User: The target is the putative catalytic core domain-containing NTP pyrophosphohydrolase MazG from Rothia.

Target sequence: MLKNDDYVYDMRDDDYYPPHLVQKVADELRKFDELLEAGERDPQKIQARADEVTKNINTLADEFDEEDSEIETVARESIAETFYLILKEYGLEEDFDIEELIAERDW

Starting nanobody: DVQLVESGGGLVQAGGSLRLSCAASGFTFSSFNMYWGRQAPGKGREWVSDIRRRNGHTYYASSVKGRFTISRDNAKNTLYLQMNNLKPEDTALYYCVKERMDSSLPIDKVWGQGTQVTVSS

Computed backbone of the complex, before any changes:
């Protein structure tokens, strides 16, 4: 699994994002990592977990807005990169298209 | 032409160290994410370690955390992998990879030919 600070590192490294909200995004992404660490390899179940995580991050977008922040290009790229790095650890990065994996996003 | 040439592999006893190099040419090295992969006999390719272009942040597979260190020297167009406390399970063909990660789309990858690392017990 990735280290806690590796989840959305570019968001953590940027003062624009409230740290406690960045940690909430990281916690959602860790749920995806945990599924794969537990050995799940069914593409439909992997996609379902990615949808759940993505939808939960959608609800966090309102919290960012309330704190004068936004999930925008840097954050989107950091989230997508985190999904990709998780998949690479388990050898799954060529089995999924990241844009399709996170198609439920509204950011 | 993009070229990636790995070197520094060899035979080493368990607990030993090796430093791999990847000489890159034919592209603007500093503009690309780079990673090391490996392939053990009879197994698929495995991602080992990654270094991001934007901030130089590094990532490691669980199996190598604390033992391996990835680095890059943009002035020399060279990627490195310092491997310490080597184990027989680390025996593999090690290769460097150039990839692009601009939009989370499928990644264009170029692989090197690899350098063999063999760790005896």
């Amino acid at each position: 699994m990735l280290k806690n600070d590796d989840y959305v590192y570019d968001m953590r490294d940027d003062d624009y994002y409230p740290p406690h909200l960045v940690q909430k995004v990281a916690d959602e992404l860790r749920k995806f990592d945990e599924l794969l660490e537990a050995g799940e390899r069914d593409p439909q179940k992997i996609q379902a977990r990615a949808d759940e995580v993505t939808k939960n991050i959608n609800t966090l977008a309102d919290e960012f807005d309330e704190e004068d922040s936004e999930i925008e290009t840097v954050a989107r790229e950091s989230i997508a990169e985190t999904f990709y790095l998780i998949l690479k650890e388990y050898g799954l990065e060529e089995d999924f298209d990241i844009e399709e994996l996170i198609a439920e996003r509204d950011w | 032409d993009v070229q990636l040439v790995e070197s520094g592999g060899g035979l080493v006893q368990a607990g030993g160290s090796l430093r791999l190099s990847c000489a890159a040419s034919g592209f603007t090295f500093s503009s690309f994410n780079m990673y090391w992969g490996r392939q053990a006999p009879g197994k698929g390719r495995e991602w080992v370690s990654d270094i991001r272009r934007r901030n130089g942040h590094t990532y490691y597979a669980s199996s190598v955390k604390g033992r391996f260190t990835i680095s890059r020297d943009n002035a020399k167009n060279t990627l490195y992998l310092q491997m310490n406390n080597l184990k027989p399970e680390d025996t593999a063909l090690y290769y460097c990879v150039k990839e692009r990660m601009d939009s989370s789309l499928p990644i264009d990858k170029v692989w090197g030919q690899g350098t063999q690392v063999t760790v005896s017990s």

Expert: All structures and binding changes here are computed by a model, not measured.

User: The first trial changes binder Asn33 to Asp and Arg54 to Ile. Asn33 in CDR1 has no steady contact, while Arg54 in CDR2 forms salt bridges with target Asp10 and Glu77. What happens?

Expert: Predicted affinity rises, and both replacements carry forward. Neither new residue makes a steady contact, but binder Arg52 takes over the bridge to target Asp10, and binder Tyr59 gains a hydrogen bond to target Glu81. This rearrangement may help, though neither replacement can be credited alone.

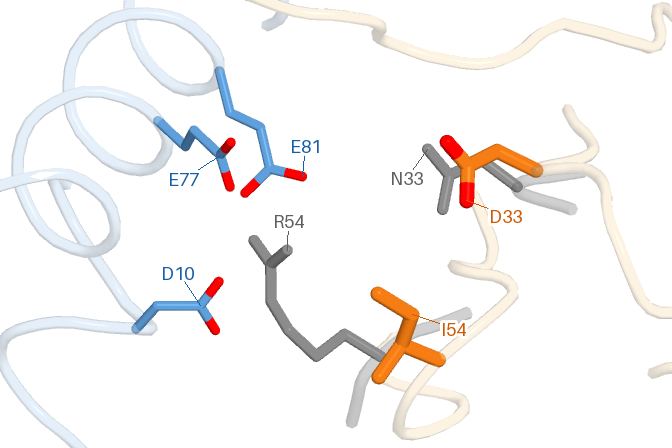
Arg54 to Ile and Asn33 to Asp, with old side chains gray, new ones orange, and target Asp10, Glu77 and Glu81 blue. The close-ups each come from a single predicted structure, whose polar contacts are dashed; only those that persist from model to model count as bonds in the text.

User: What about Asp50 to Leu with His57 to Tyr, both in CDR2? Asp50 touches target Leu85 and pairs with target Lys88; His57 rests against target Tyr9.

Expert: Predicted affinity falls sharply against the best design so far. No reliable binding pose emerges, so the new contacts are unknown. Losing the salt bridge could hurt, but so could replacing the histidine.

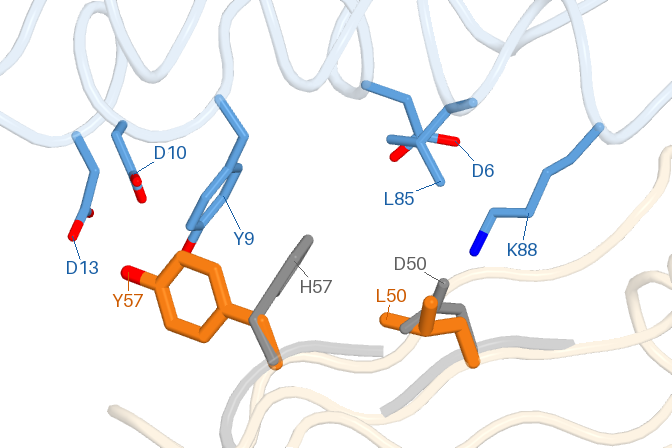
Asp50 to Leu and His57 to Tyr, overlaid on the earlier pose, with target Asp6, Tyr9, Leu85 and Lys88.

User: In CDR3, Leu105 touches the target's Glu99. How does Leu105 to Phe fare?

Expert: Predicted affinity holds about level, so leucine stays. The ring reaches target Ala80, Ile98 and Glu99, but binder Met101 loses contact with target Tyr84, perhaps offsetting the gain.

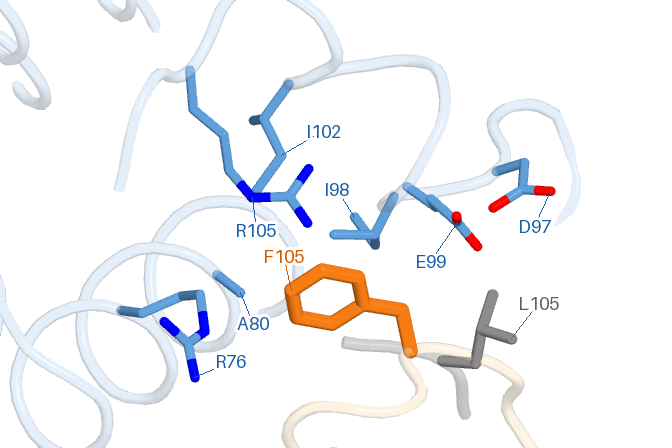
Leu105 to Phe, with target residues including Ala80, Ile98 and Glu99.

User: And Leu105 to Asp, at that same contact with target Glu99?

Expert: There is little change in predicted affinity, and leucine stays again. Aspartate finds no steady partner, while binder Ser104 gains a hydrogen bond to target Asp97. The leucine's contact seems to contribute little.

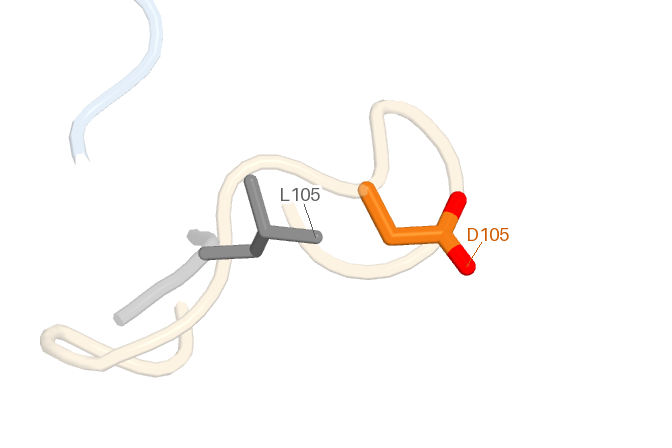
Leu105 to Asp, with the old binder overlaid on the new pose.

User: Suppose CDR3 takes Glu99 to Gln and Lys109 to Ile. Both old residues hydrogen-bond to target Tyr84. Binder Glu99 also leans on that ring and pairs with target Lys88, while Lys109 pairs with target Glu94.

Expert: Predicted affinity falls, and the pair is dropped. Glutamine keeps only the hydrogen bond, and isoleucine makes no steady contact. Removing both charges, and with them both salt bridges, is the likely cost.

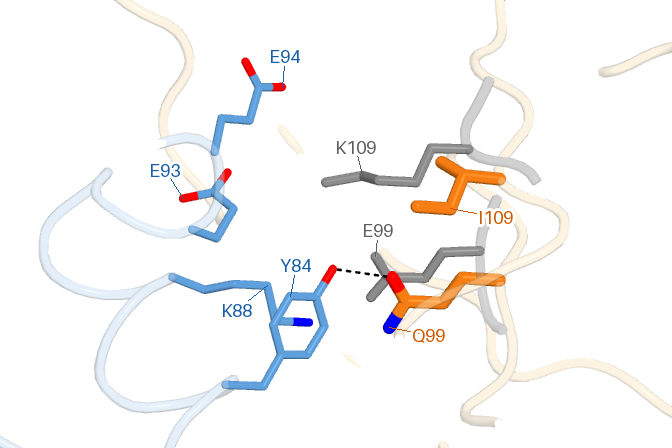
Glu99 to Gln and Lys109 to Ile, with target Tyr84, Lys88, Glu93 and Glu94.

User: What about Arg52 to Ser, Leu105 to Tyr and Lys109 to Arg? Arg52 in CDR2 bridges to target Asp10 and Glu81, Leu105 touches target Glu99, and Lys109 engages target Tyr84 and Glu94.

Expert: This brings a large fall in predicted affinity. Arg109 preserves the lysine's contacts, Tyr105 only grazes target Asp97, and Ser52 has no steady partner. Short, neutral serine cannot replace arginine between two acids, making it the main suspect, though it is not tested alone.

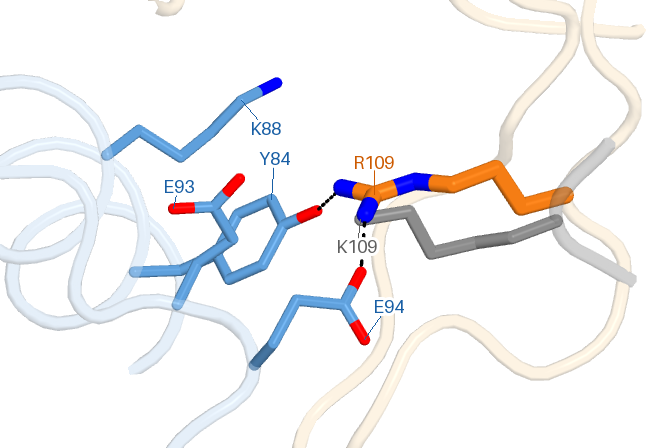
Lys109 to Arg, with target Tyr84, Lys88, Glu93 and Glu94.

User: How do His57 to Thr, Tyr59 to Lys and Lys109 to Asn do? His57 touches target Tyr9, Tyr59 in CDR2 meets target Asp6, Glu81 and Leu85, and Lys109 holds target Tyr84 and Glu94.

Expert: Predicted affinity falls steeply. The model cannot place this binder with confidence, so the contacts cannot tell us which replacement matters most.

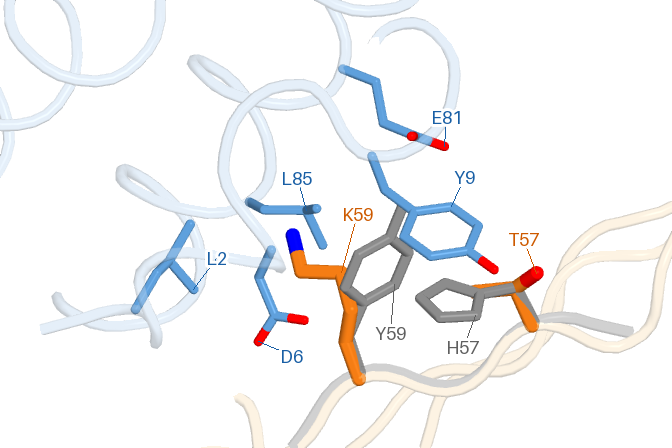
Tyr59 to Lys and His57 to Thr, overlaid on the earlier pose, with target Leu2, Asp6, Tyr9, Glu81 and Leu85.

User: What does His57 to Phe do alone, where histidine lies against target Tyr9?

Expert: Predicted affinity falls a long way, and the pose is again uncertain. An aromatic ring is apparently not enough. Histidine's smaller size or polar nitrogens may matter, since it hydrogen-bonds to target Asp6 in the starting design.

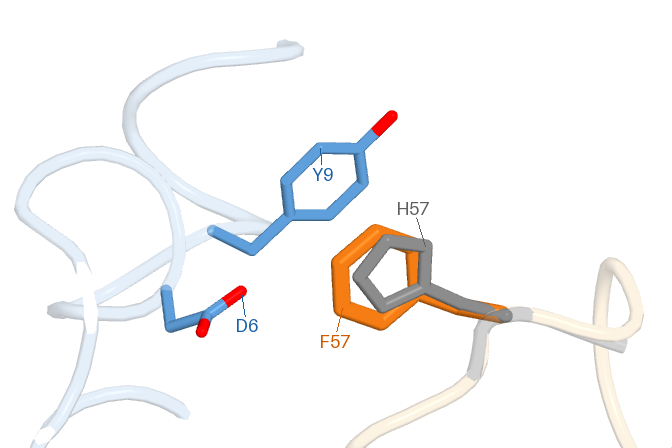
His57 to Phe, with target Asp6 and Tyr9.

User: And Tyr59 to Leu? The tyrosine sits against target Asp6 and Leu85 and hydrogen-bonds to target Glu81.

Expert: Predicted affinity rises sharply, making this the best design so far. Leu59 touches target Leu2 and Asp6. Binder Arg52 gives up its bridge to target Asp10 and settles against target Tyr9 and Leu85. The smaller nonpolar side chain probably suits Leu2 and leaves room for this repacking.

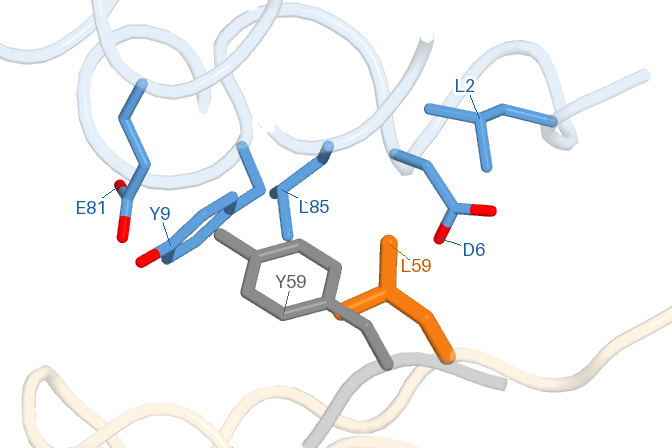
Tyr59 to Leu, with target Leu2, Asp6, Tyr9, Glu81 and Leu85.

User: Ser31 in CDR1 has no steady target contact. What follows from Ser31 to Asp?

Expert: Predicted affinity is essentially unchanged, so serine stays. Aspartate also lacks a partner, and the contact shifts elsewhere seem to balance out.

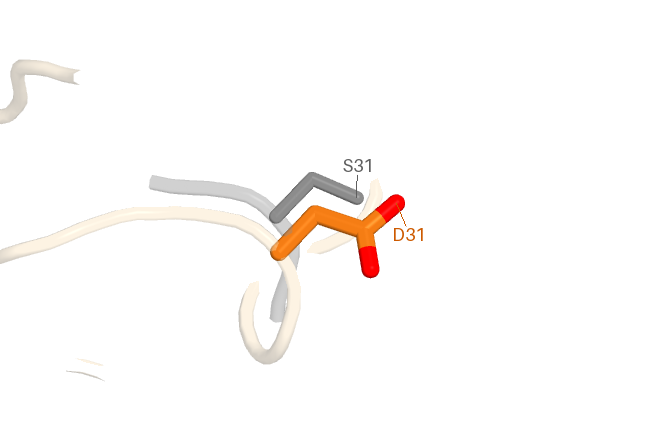
Ser31 to Asp, with no target residue close enough to show.

User: Consider His57 to Arg with Asp102 to Ser. His57 now hydrogen-bonds to target Asp6 and touches target Tyr9, while Asp102 in CDR3 brushes target Glu77.

Expert: Predicted affinity falls heavily. Ser102 still brushes Glu77, and Arg57 keeps the Tyr9 contact, forms a salt bridge with Asp6 and hydrogen-bonds to the backbone of target Asp5. However, binder Leu59 loses target Leu2, and binder Met101 loses target Ala80. The longer arginine may disturb packing that is worth more than its new bonds, although Ser102 could share the blame.

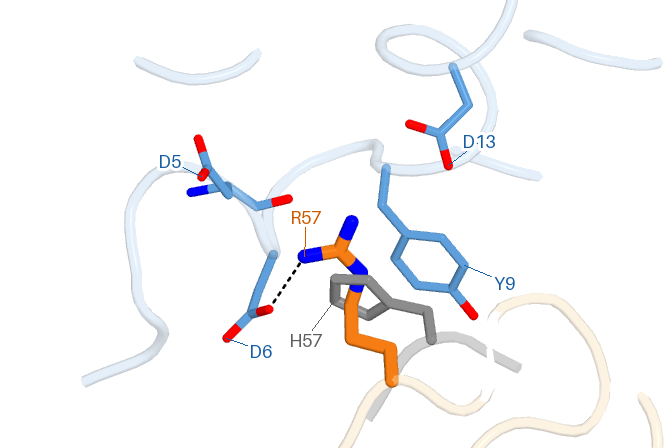
His57 to Arg, with target Asp5, Asp6, Tyr9 and Asp13.

User: What about Leu59 to Tyr with Ser103 to Glu? Leu59 touches target Leu2 and Asp6, and Ser103 in CDR3 has no steady partner.

Expert: The fall in predicted affinity is large. Tyr59 resumes its earlier contacts, binder Arg52 leaves target Tyr9 and Leu85, and Glu103 skims target Arg76, Glu77 and Glu99. This fits a preference for leucine at 59, though adding an acid near two target acids may also hurt.

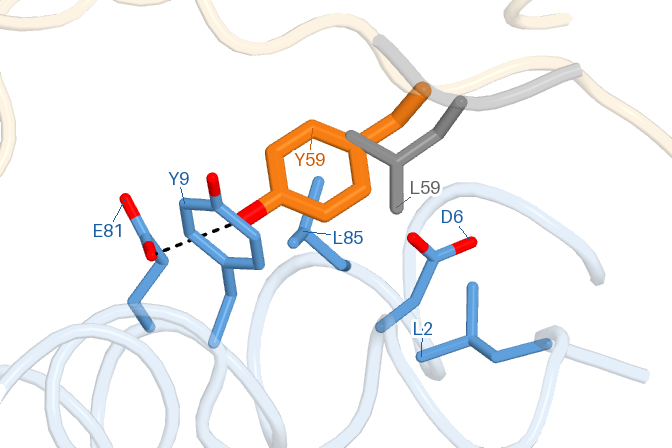
Leu59 to Tyr, with target Leu2, Asp6, Tyr9, Glu81 and Leu85.

User: Binder Leu105 now touches target Ile98 and Glu99. How does Leu105 to Phe do in this setting?

Expert: Predicted affinity barely moves, and leucine remains. The ring lies against target Asp97 instead, apparently an even trade.

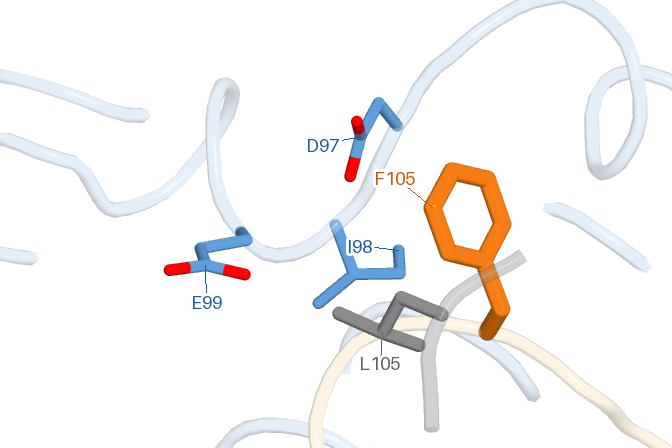
Leu105 to Phe, with target Asp97, Ile98 and Glu99.

User: And Phe32 to Tyr, at a CDR1 position with no steady target contact?

Expert: Predicted affinity stays about the same, so the replacement is not kept. Binder Ser103 picks up a contact with target Glu77, but the added hydroxyl finds no target partner, which may be why it matters so little.

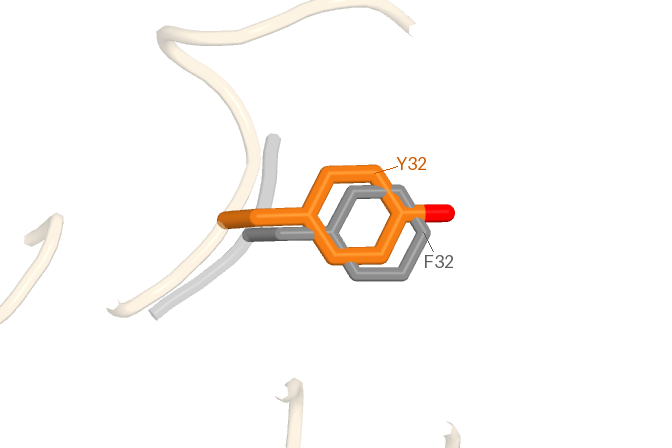
Phe32 to Tyr, with no target residue close enough to show.

User: What happens with binder His57 to Tyr, Glu99 to Val and Leu105 to Met? His57 engages target Asp6 and Tyr9, Glu99 holds target Tyr84 and Lys88, and Leu105 touches target Ile98 and Glu99.

Expert: Predicted affinity falls far below that of the best design so far, with no dependable pose. Valine cannot make glutamate's polar bonds, and every earlier variant lacking His57 also fares poorly, so either replacement could be responsible.

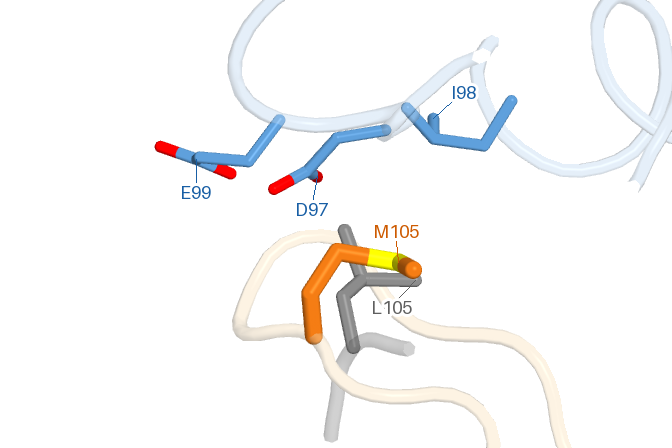
Leu105 to Met, with target Asp97, Ile98 and Glu99.

User: How about Tyr35 to Lys, Ile54 to Phe and Ile107 to Val, one in each CDR? The old residues rest against target Lys88, Tyr9 and Tyr84, respectively.

Expert: Predicted affinity falls markedly, and the binder's placement is uncertain. A lysine beside target Lys88 could be repelled, but its effect cannot be separated from the two size changes.

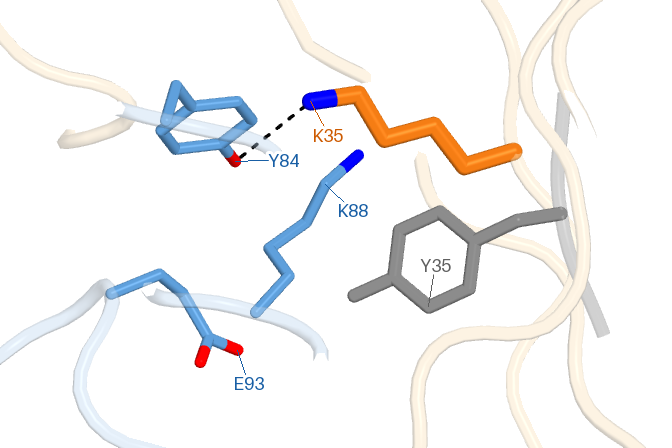
Tyr35 to Lys, with target Tyr84, Lys88 and Glu93.

User: What about Asn55 to Ala with Glu99 to Val? Asn55 in CDR2 hydrogen-bonds to target Asp13, and binder Glu99 bonds with target Tyr84 and Lys88.

Expert: Again predicted affinity falls steeply, without a trustworthy pose. Neither new side chain can form hydrogen bonds or salt bridges, so the loss of polar contacts is a plausible cause.

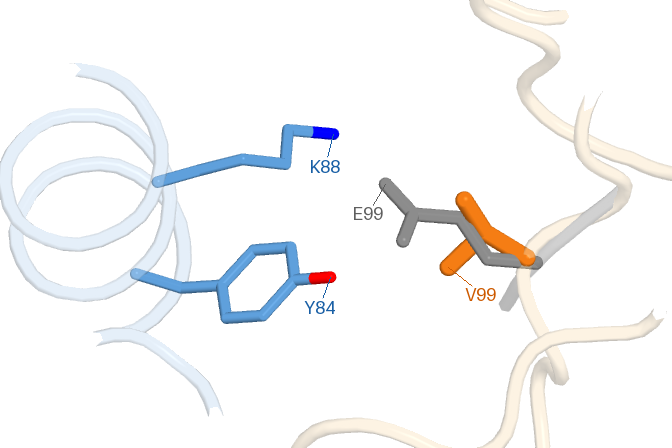
Glu99 to Val, overlaid on the earlier pose, with target Tyr84 and Lys88.

User: And Ser31 to Asp, Leu105 to Phe and Pro106 to Lys together? Leu105 touches target Ile98 and Glu99, while Ser31 and CDR3's Pro106 have no steady contacts.

Expert: Predicted affinity rises, and all three carry forward. Asp31 still has no partner, but Lys106 forms a salt bridge with target Asp97, and Phe105 nestles among target Arg76, Glu77, Ala80, Ile98, Glu99, Ile102 and Arg105. Since the first two replacements are neutral alone, the gain probably depends on Lys106 or on the combination. Removing the rigid proline may let the loop seat the ring.

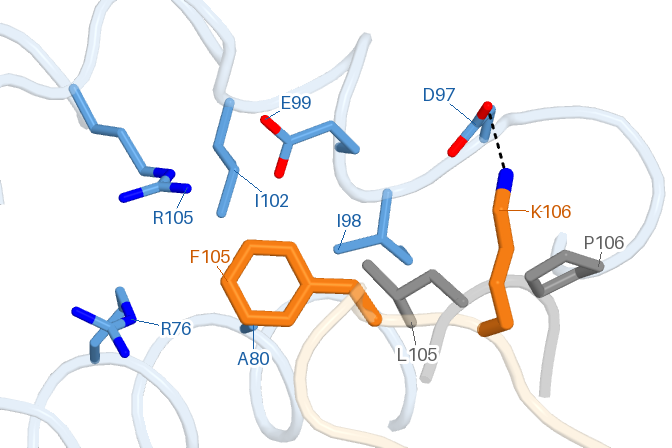
Leu105 to Phe and Pro106 to Lys, with the old binder overlaid on the new pose and target residues including Arg76, Ala80, Asp97 and Ile102.

User: Which design is best overall?

Expert: That one, with predicted affinity far above the start. It carries Ser31 to Asp, Asn33 to Asp, Arg54 to Ile, Tyr59 to Leu, Leu105 to Phe and Pro106 to Lys, and its interface is modelled with confidence.

Final sequence: DVQLVESGGGLVQAGGSLRLSCAASGFTFSDFDMYWGRQAPGKGREWVSDIRRINGHTLYASSVKGRFTISRDNAKNTLYLQMNNLKPEDTALYYCVKERMDSSFKIDKVWGQGTQVTVSS

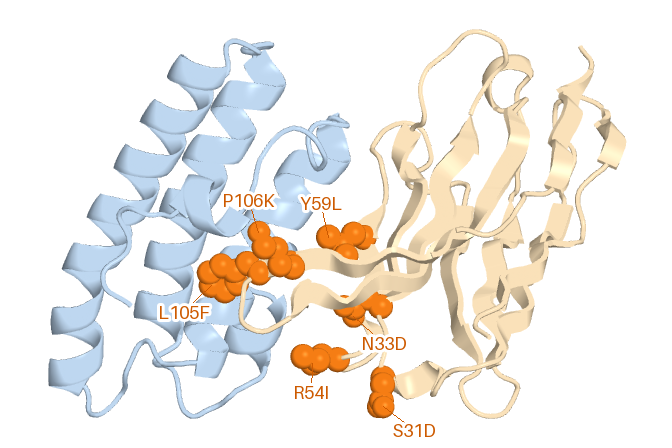
The whole final complex, with the target pale blue, the binder pale orange, and side chains that differ from the start as orange spheres.

User: What does this target want from a binder?

Expert: The predictions most clearly favor two CDR2 residues: histidine at 57, against target Asp6 and Tyr9, and compact, nonpolar leucine at 59, beside target Leu2. Combined replacements also suggest keeping the polar network: binder Asp50 and Glu99 around target Lys88, binder Arg52 at target Glu81, binder Asn55 at target Asp13, and a positive side chain at 109 near target Glu93 and Glu94.

In CDR3, the favored design covers target Tyr84 with binder Glu99, Met101 and Ile107. It also pairs an aromatic ring at 105 with a lysine at 106 that reaches target Asp97; the ring alone brings no predicted gain.

The predictions argue against replacing His57, restoring tyrosine at 59, removing the charges at 50, 52, 99 and 109 and, more tentatively, placing a positive charge beside target Lys88. They reward a good overall fit more reliably than any one added bond.